The target is an aldehyde-activating protein from Caballeronia.

Target sequence: MNRTPIHQGHCACGAVSVSVLAEPKEVNLCHCMTCRRIHGAPFAVYAIFERDAVEVSGDTIAWASSPTGRRHHCAACGSPIYLVFDGVPEIEVPAGIFDEAGLYPPAYEIWCKTAEPWHDARGRPRYPHSRPD

Starting nanobody (VHH): EVQLVESGGGLVQAGGSLRLSCAASGFPVSTNIMGWYRQAPGKQRVVVASISAEGSTLYPDSVKGRFTISRDNAKNTVYLQMNSLKPEDTAVYYCAKINRGKTGIEVHWGQGTQVTVSS

All structures here are predicted, and every verdict on binding is computed from them rather than measured.

The first variant, S50E in CDR2, is predicted to weaken binding. The binder's serine hydrogen-bonds to the backbone of target G87, whereas with glutamate the model finds no reliable placement for the nanobody. A longer side chain probably cannot fit so close to the target backbone. The starting design remains the running best.

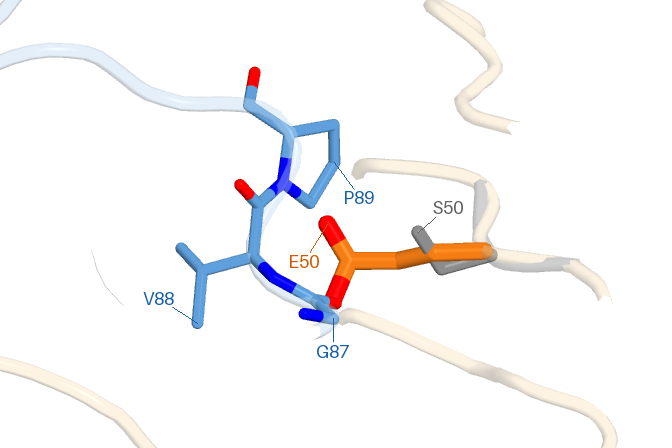
S50E overlaid on the earlier pose beside target G87, V88 and P89, with the old side chain gray, the new one orange and target residues blue. In every panel, a dashed line is a polar contact in that particular model; some don't hold up in repeat predictions, and the text doesn't count them.

With G104D in CDR3, the modelled interface improves greatly. Glycine only grazes target T68 and F85. Aspartate lies against the target loop from S66 to T68, hydrogen-bonding to S66 and to both the side chain and backbone of T68. A short carboxylate seems well matched to these closely spaced donors. This variant becomes the running best.

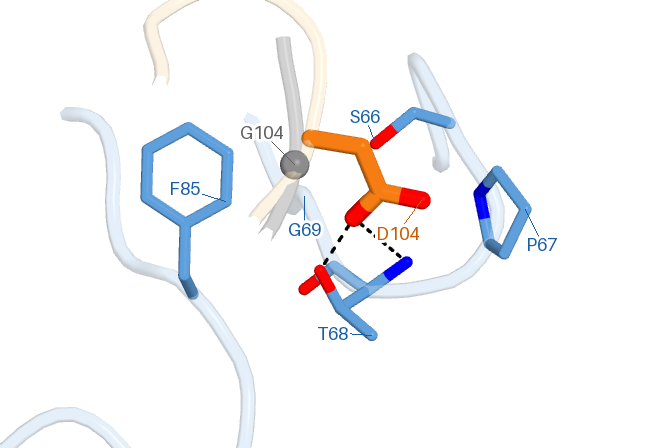
G104D beside target S66, P67, T68 and F85.

Together, E54N and S56H in CDR2 are expected to hurt. Asparagine replaces a like-charge approach to target E50 with a hydrogen bond, but gives up the salt bridge to target K25. Histidine keeps the serine's hydrogen bond to target D52 and loses the one to E50. Either loss could matter, and the pair cannot separate them.

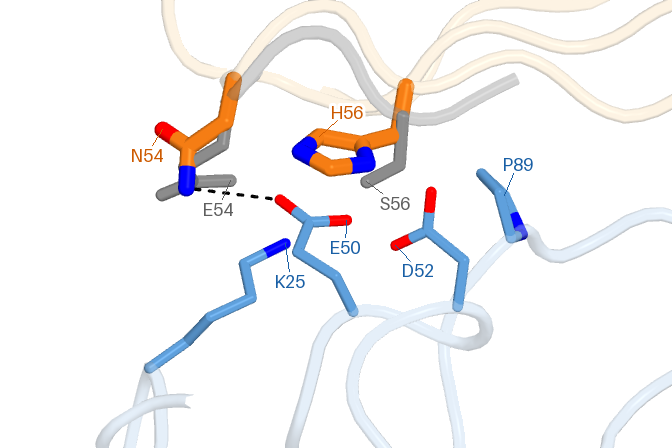
E54N and S56H with target K25, E50 and D52.

A variant carrying D104R and I105L in CDR3 is less likely to bind, by the model. Arginine rests on target P67 without the aspartate's hydrogen bonds to S66 and T68. Leucine stays against target F85 but trades T68 for V88. Losing the acceptor at binder position 104 is a plausible cause, though leucine may contribute.

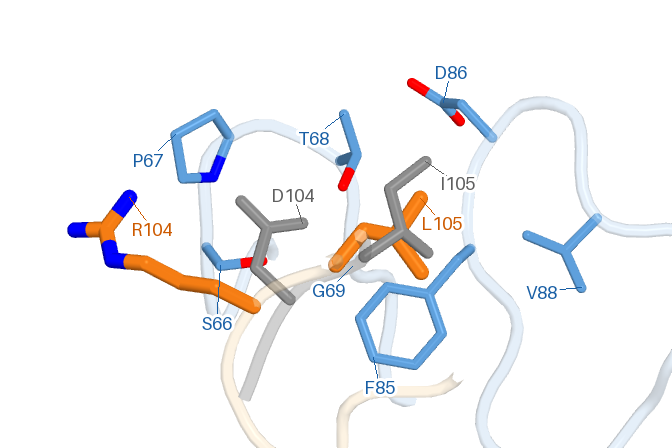
D104R and I105L among target S66, P67, T68, F85 and V88.

The CDR3 swap K102E leaves predicted binding about the same. Lysine lies against target C30, Y46, L83 and I110 and forms a salt bridge with E92, although it also sits near the positive R71. Glutamate settles against target W111 and H129 instead, while binder R100 picks up the bridge to E92. The rearrangement may offset what is lost. The running best keeps its lysine.

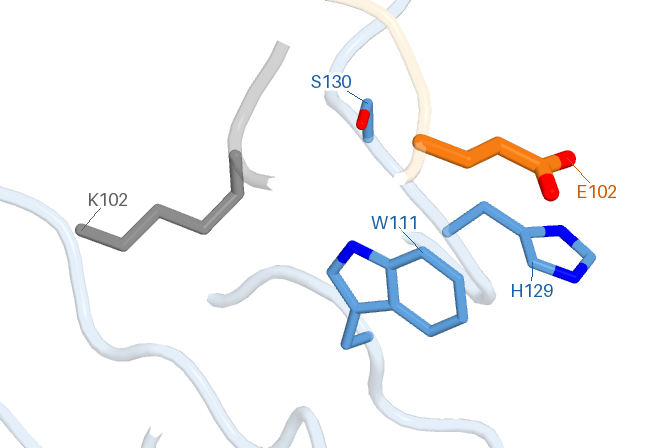
K102E near target W111, H129 and S130, with the old binder overlaid on the new pose.

Combining S50R in CDR2 with R100L in CDR3 is predicted to weaken binding sharply. No trustworthy pose emerges, so only the old contacts offer clues. Arginine may crowd target G87 where the serine bonds, and leucine cannot reproduce the salt bridges from binder R100 to target E26 and E90.

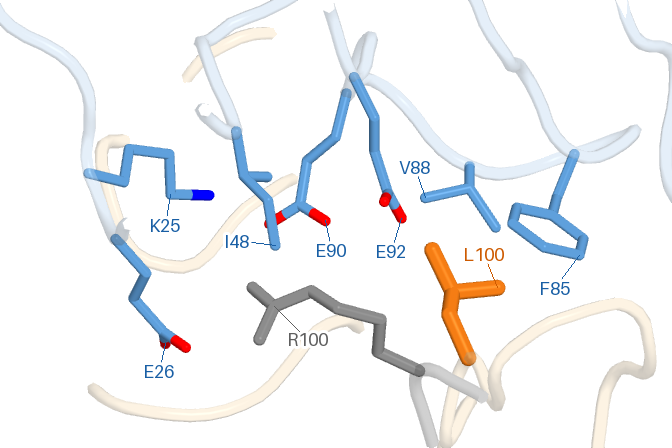
R100L overlaid on the earlier pose, near target E26, I48, E90 and E92.

The modelled interface deteriorates with D104T. Threonine only brushes target S66, T68 and F85, and the aspartate's hydrogen bonds disappear. Polarity alone appears insufficient here, perhaps because a hydroxyl on a branched side chain lacks the reach and charge of the carboxylate.

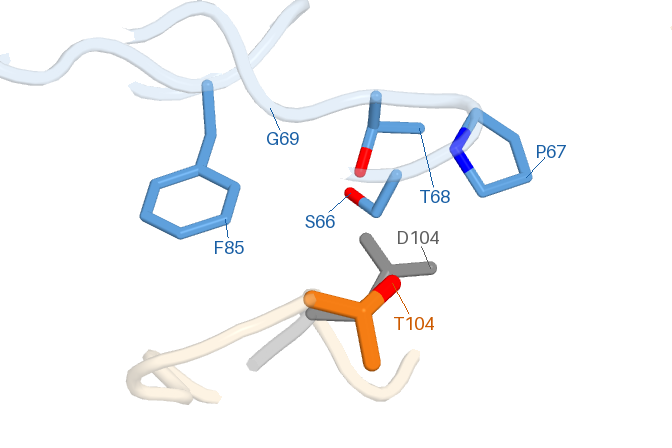
D104T beside target S66, T68 and F85.

Pairing T57Y in CDR2 with R100Y in CDR3 is expected to hurt. Binder position 57 hardly meets target P89 with either side chain. At position 100, tyrosine lies against target F85 and V88 and hydrogen-bonds to E90, but the salt bridges to E26 and E90 are gone. That suggests the acidic patch prefers a positive partner, although neither swap is tested alone.

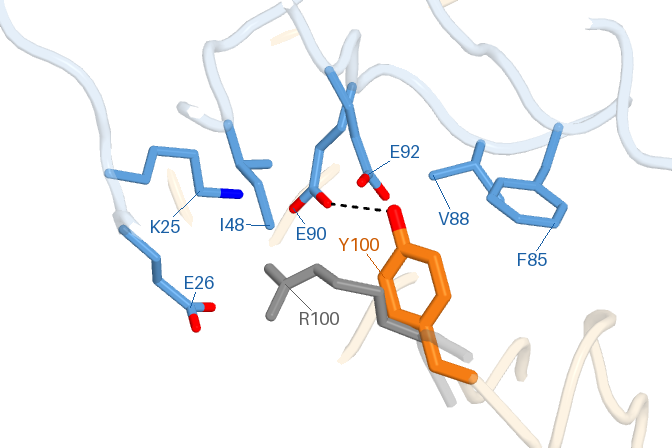
R100Y among target E26, F85, V88 and E90.

S50W makes the nanobody far less likely to bind, by the model. A bulky indole replaces the small hydroxyl that bonds to the backbone of target G87, and the complex has no dependable pose. Taken with the glutamate result, this points to very little room at binder position 50.

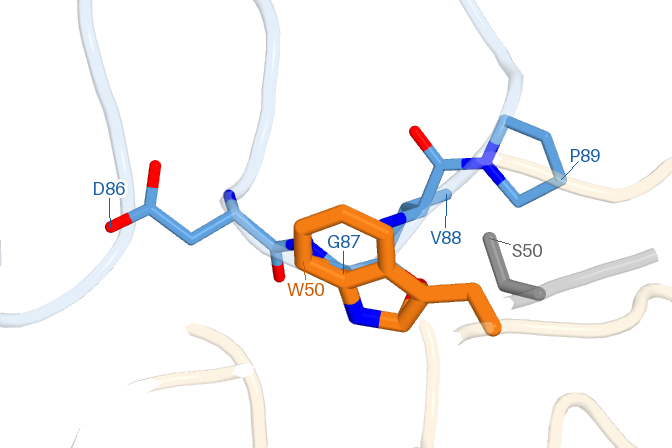
S50W beside target D86, G87, V88 and P89.

The CDR2 swaps E54G and S56T are predicted to strengthen binding. Glycine gives up the salt bridge to target K25, but removes a negative charge beside target E50 and hydrogen-bonds to that residue through its backbone. Threonine preserves the serine's bonds to target E50 and D52 and fits against D52 and P89. Less repulsion and snugger packing may both help, and both swaps enter the running best.

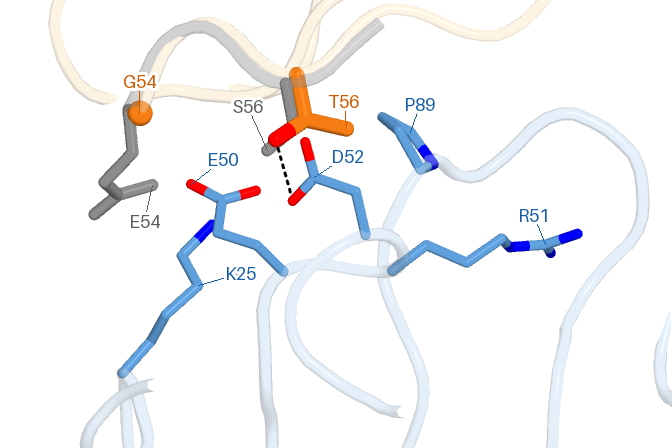
E54G and S56T with target K25, E50, D52 and P89.

With S52V and G54H in CDR2, the modelled interface deteriorates severely, and the binder can no longer be placed with confidence. In the running best, the S52 side chain and G54 backbone both hydrogen-bond to target E50. Valine has no hydroxyl to offer, and histidine may crowd the turn or disfavor a shape that glycine allows.

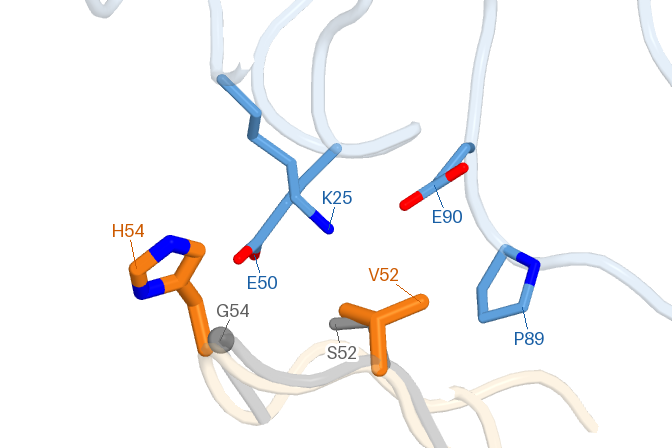
S52V and G54H near target K25, E50, P89 and E90.

D104P is expected to hurt badly. The aspartate's bonds to target S66 and T68 vanish, and proline makes no lasting contact in their place. Its ring may also distort CDR3, since binder R100 loses touch with target I48 and binder K102 with target C30.

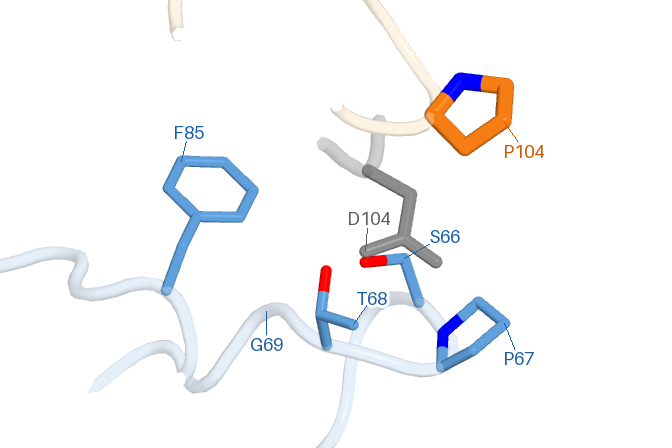
D104P beside target S66, P67 and T68.

T56V in CDR2 makes no appreciable difference to the modelled interface. Valine loses the threonine's hydrogen bonds to target E50 and D52 but still sits against both. The two side chains are nearly the same shape, so fit may count for more than the hydroxyl here. Threonine stays in the running best.

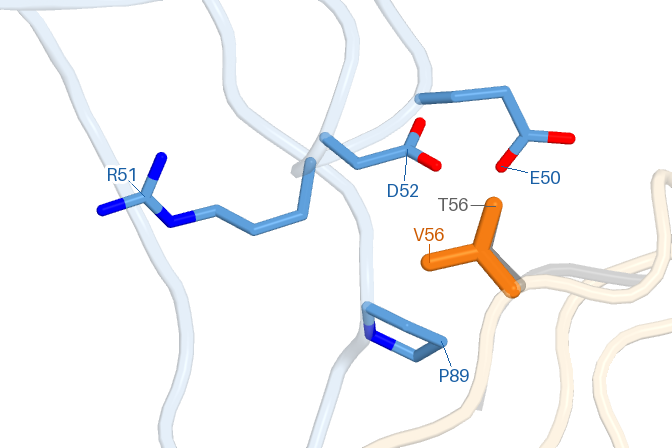
T56V with target E50, D52 and P89.

Making I51A in CDR2 alongside K102I in CDR3 is predicted to weaken binding. Binder position 51 only skims target P89 before and after. Isoleucine at 102 touches target W111, giving up the lysine's bridge to E92 and its packing against C30, C35, Y46, L83 and I110. Since glutamate is tolerated at 102, lost positive charge is an incomplete explanation, and alanine may also loosen the nanobody's own core.

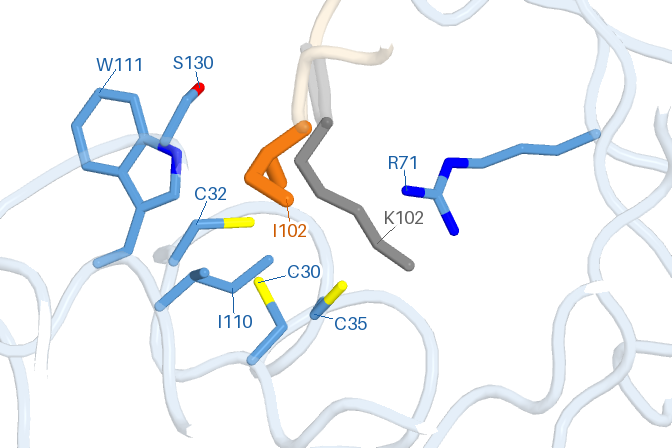
K102I among target C30, C35, I110 and W111.

The D104F variant is less likely to bind, by the model. Phenylalanine cannot make the aspartate's hydrogen bonds and has only glancing contact with target S66 and F85, while binder I105 slips off target T68. Hydrophobic bulk seems a poor substitute for an acceptor at this polar loop.

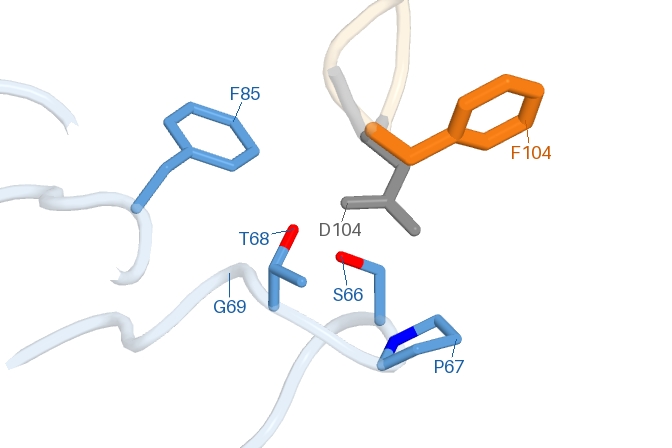
D104F beside target S66, T68 and F85.

N99R and G101L, both in CDR3, are expected to help. Asparagine hydrogen-bonds to target D133, whereas arginine forms a salt bridge with it and also reaches the backbone of R131. Glycine scarcely meets target F85 and S130, whereas leucine rests on S130 and bonds to it through the binder backbone. Between them, binder R100 gains packing against target F85, V88 and E90. The pair may seat the loop better against the target's C-terminal tail, and both join the running best.

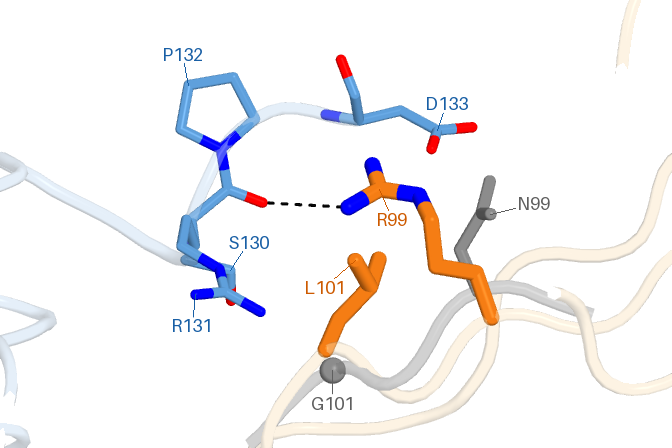
N99R and G101L along target S130, R131, P132 and D133.

The CDR3 pair R100K and I105Y is predicted to weaken binding greatly. Lysine keeps the bridges to target E90 and E92 but loses E26, along with packing on I48, V88 and E90. Tyrosine retains the isoleucine's contacts with target T68 and F85 and adds V88. Nearby, binder D104 loses its bond to the backbone of target T68, and binder I33 leaves target P89. Shorter reach at 100 or extra bulk at 105 may shift the loop, but the contacts only partly explain so large a drop.

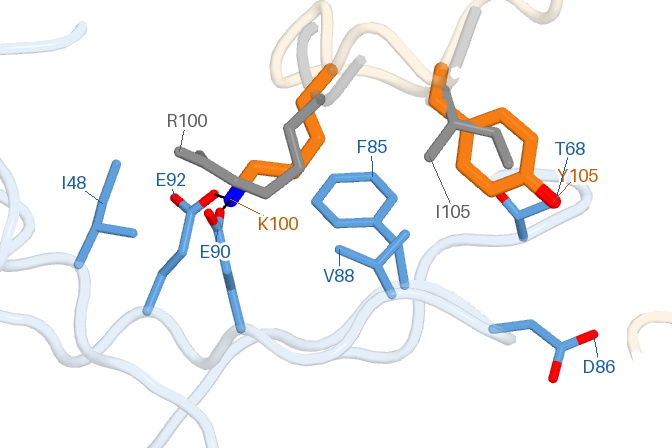
R100K and I105Y among target I48, T68, F85, V88, E90 and E92.

The best design overall carries E54G, S56T, N99R, G101L and G104D. The model is confident in its interface and rates it far more likely to bind than the start.

Final sequence: EVQLVESGGGLVQAGGSLRLSCAASGFPVSTNIMGWYRQAPGKQRVVVASISAGGTTLYPDSVKGRFTISRDNAKNTVYLQMNSLKPEDTAVYYCAKIRRLKTDIEVHWGQGTQVTVSS

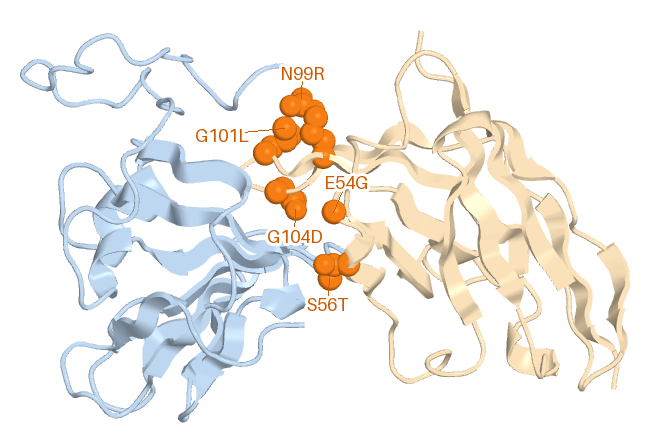
The whole final complex, with the target pale blue, the binder pale orange and side chains that differ from the start as orange spheres.

For this target, the predictions most clearly favor aspartate at binder position 104, accepting hydrogen bonds from target S66 and T68. Glycine, threonine, phenylalanine and proline all fare worse there. Elsewhere in CDR3 they favor R100 spanning target E26, E90 and E92, R99 and L101 along the target's tail, and I105 against target T68 and F85, though these preferences rest on paired swaps. Binder K102 is well packed, but its positive charge appears dispensable.

In CDR2, the predictions favor compact residues: serine at 50 for the backbone of target G87, serine at 52 and glycine at 54 for target E50, and threonine or valine at 56. The evidence for 52 and 54 again comes from pairs. Binder I33, V47 and L58 supply nonpolar contact around target G87 and P89, but no variant tests them. The changes to avoid, by the model, are larger side chains at 50, any of the tested replacements for D104, especially proline, and probably the loss of arginine at 100.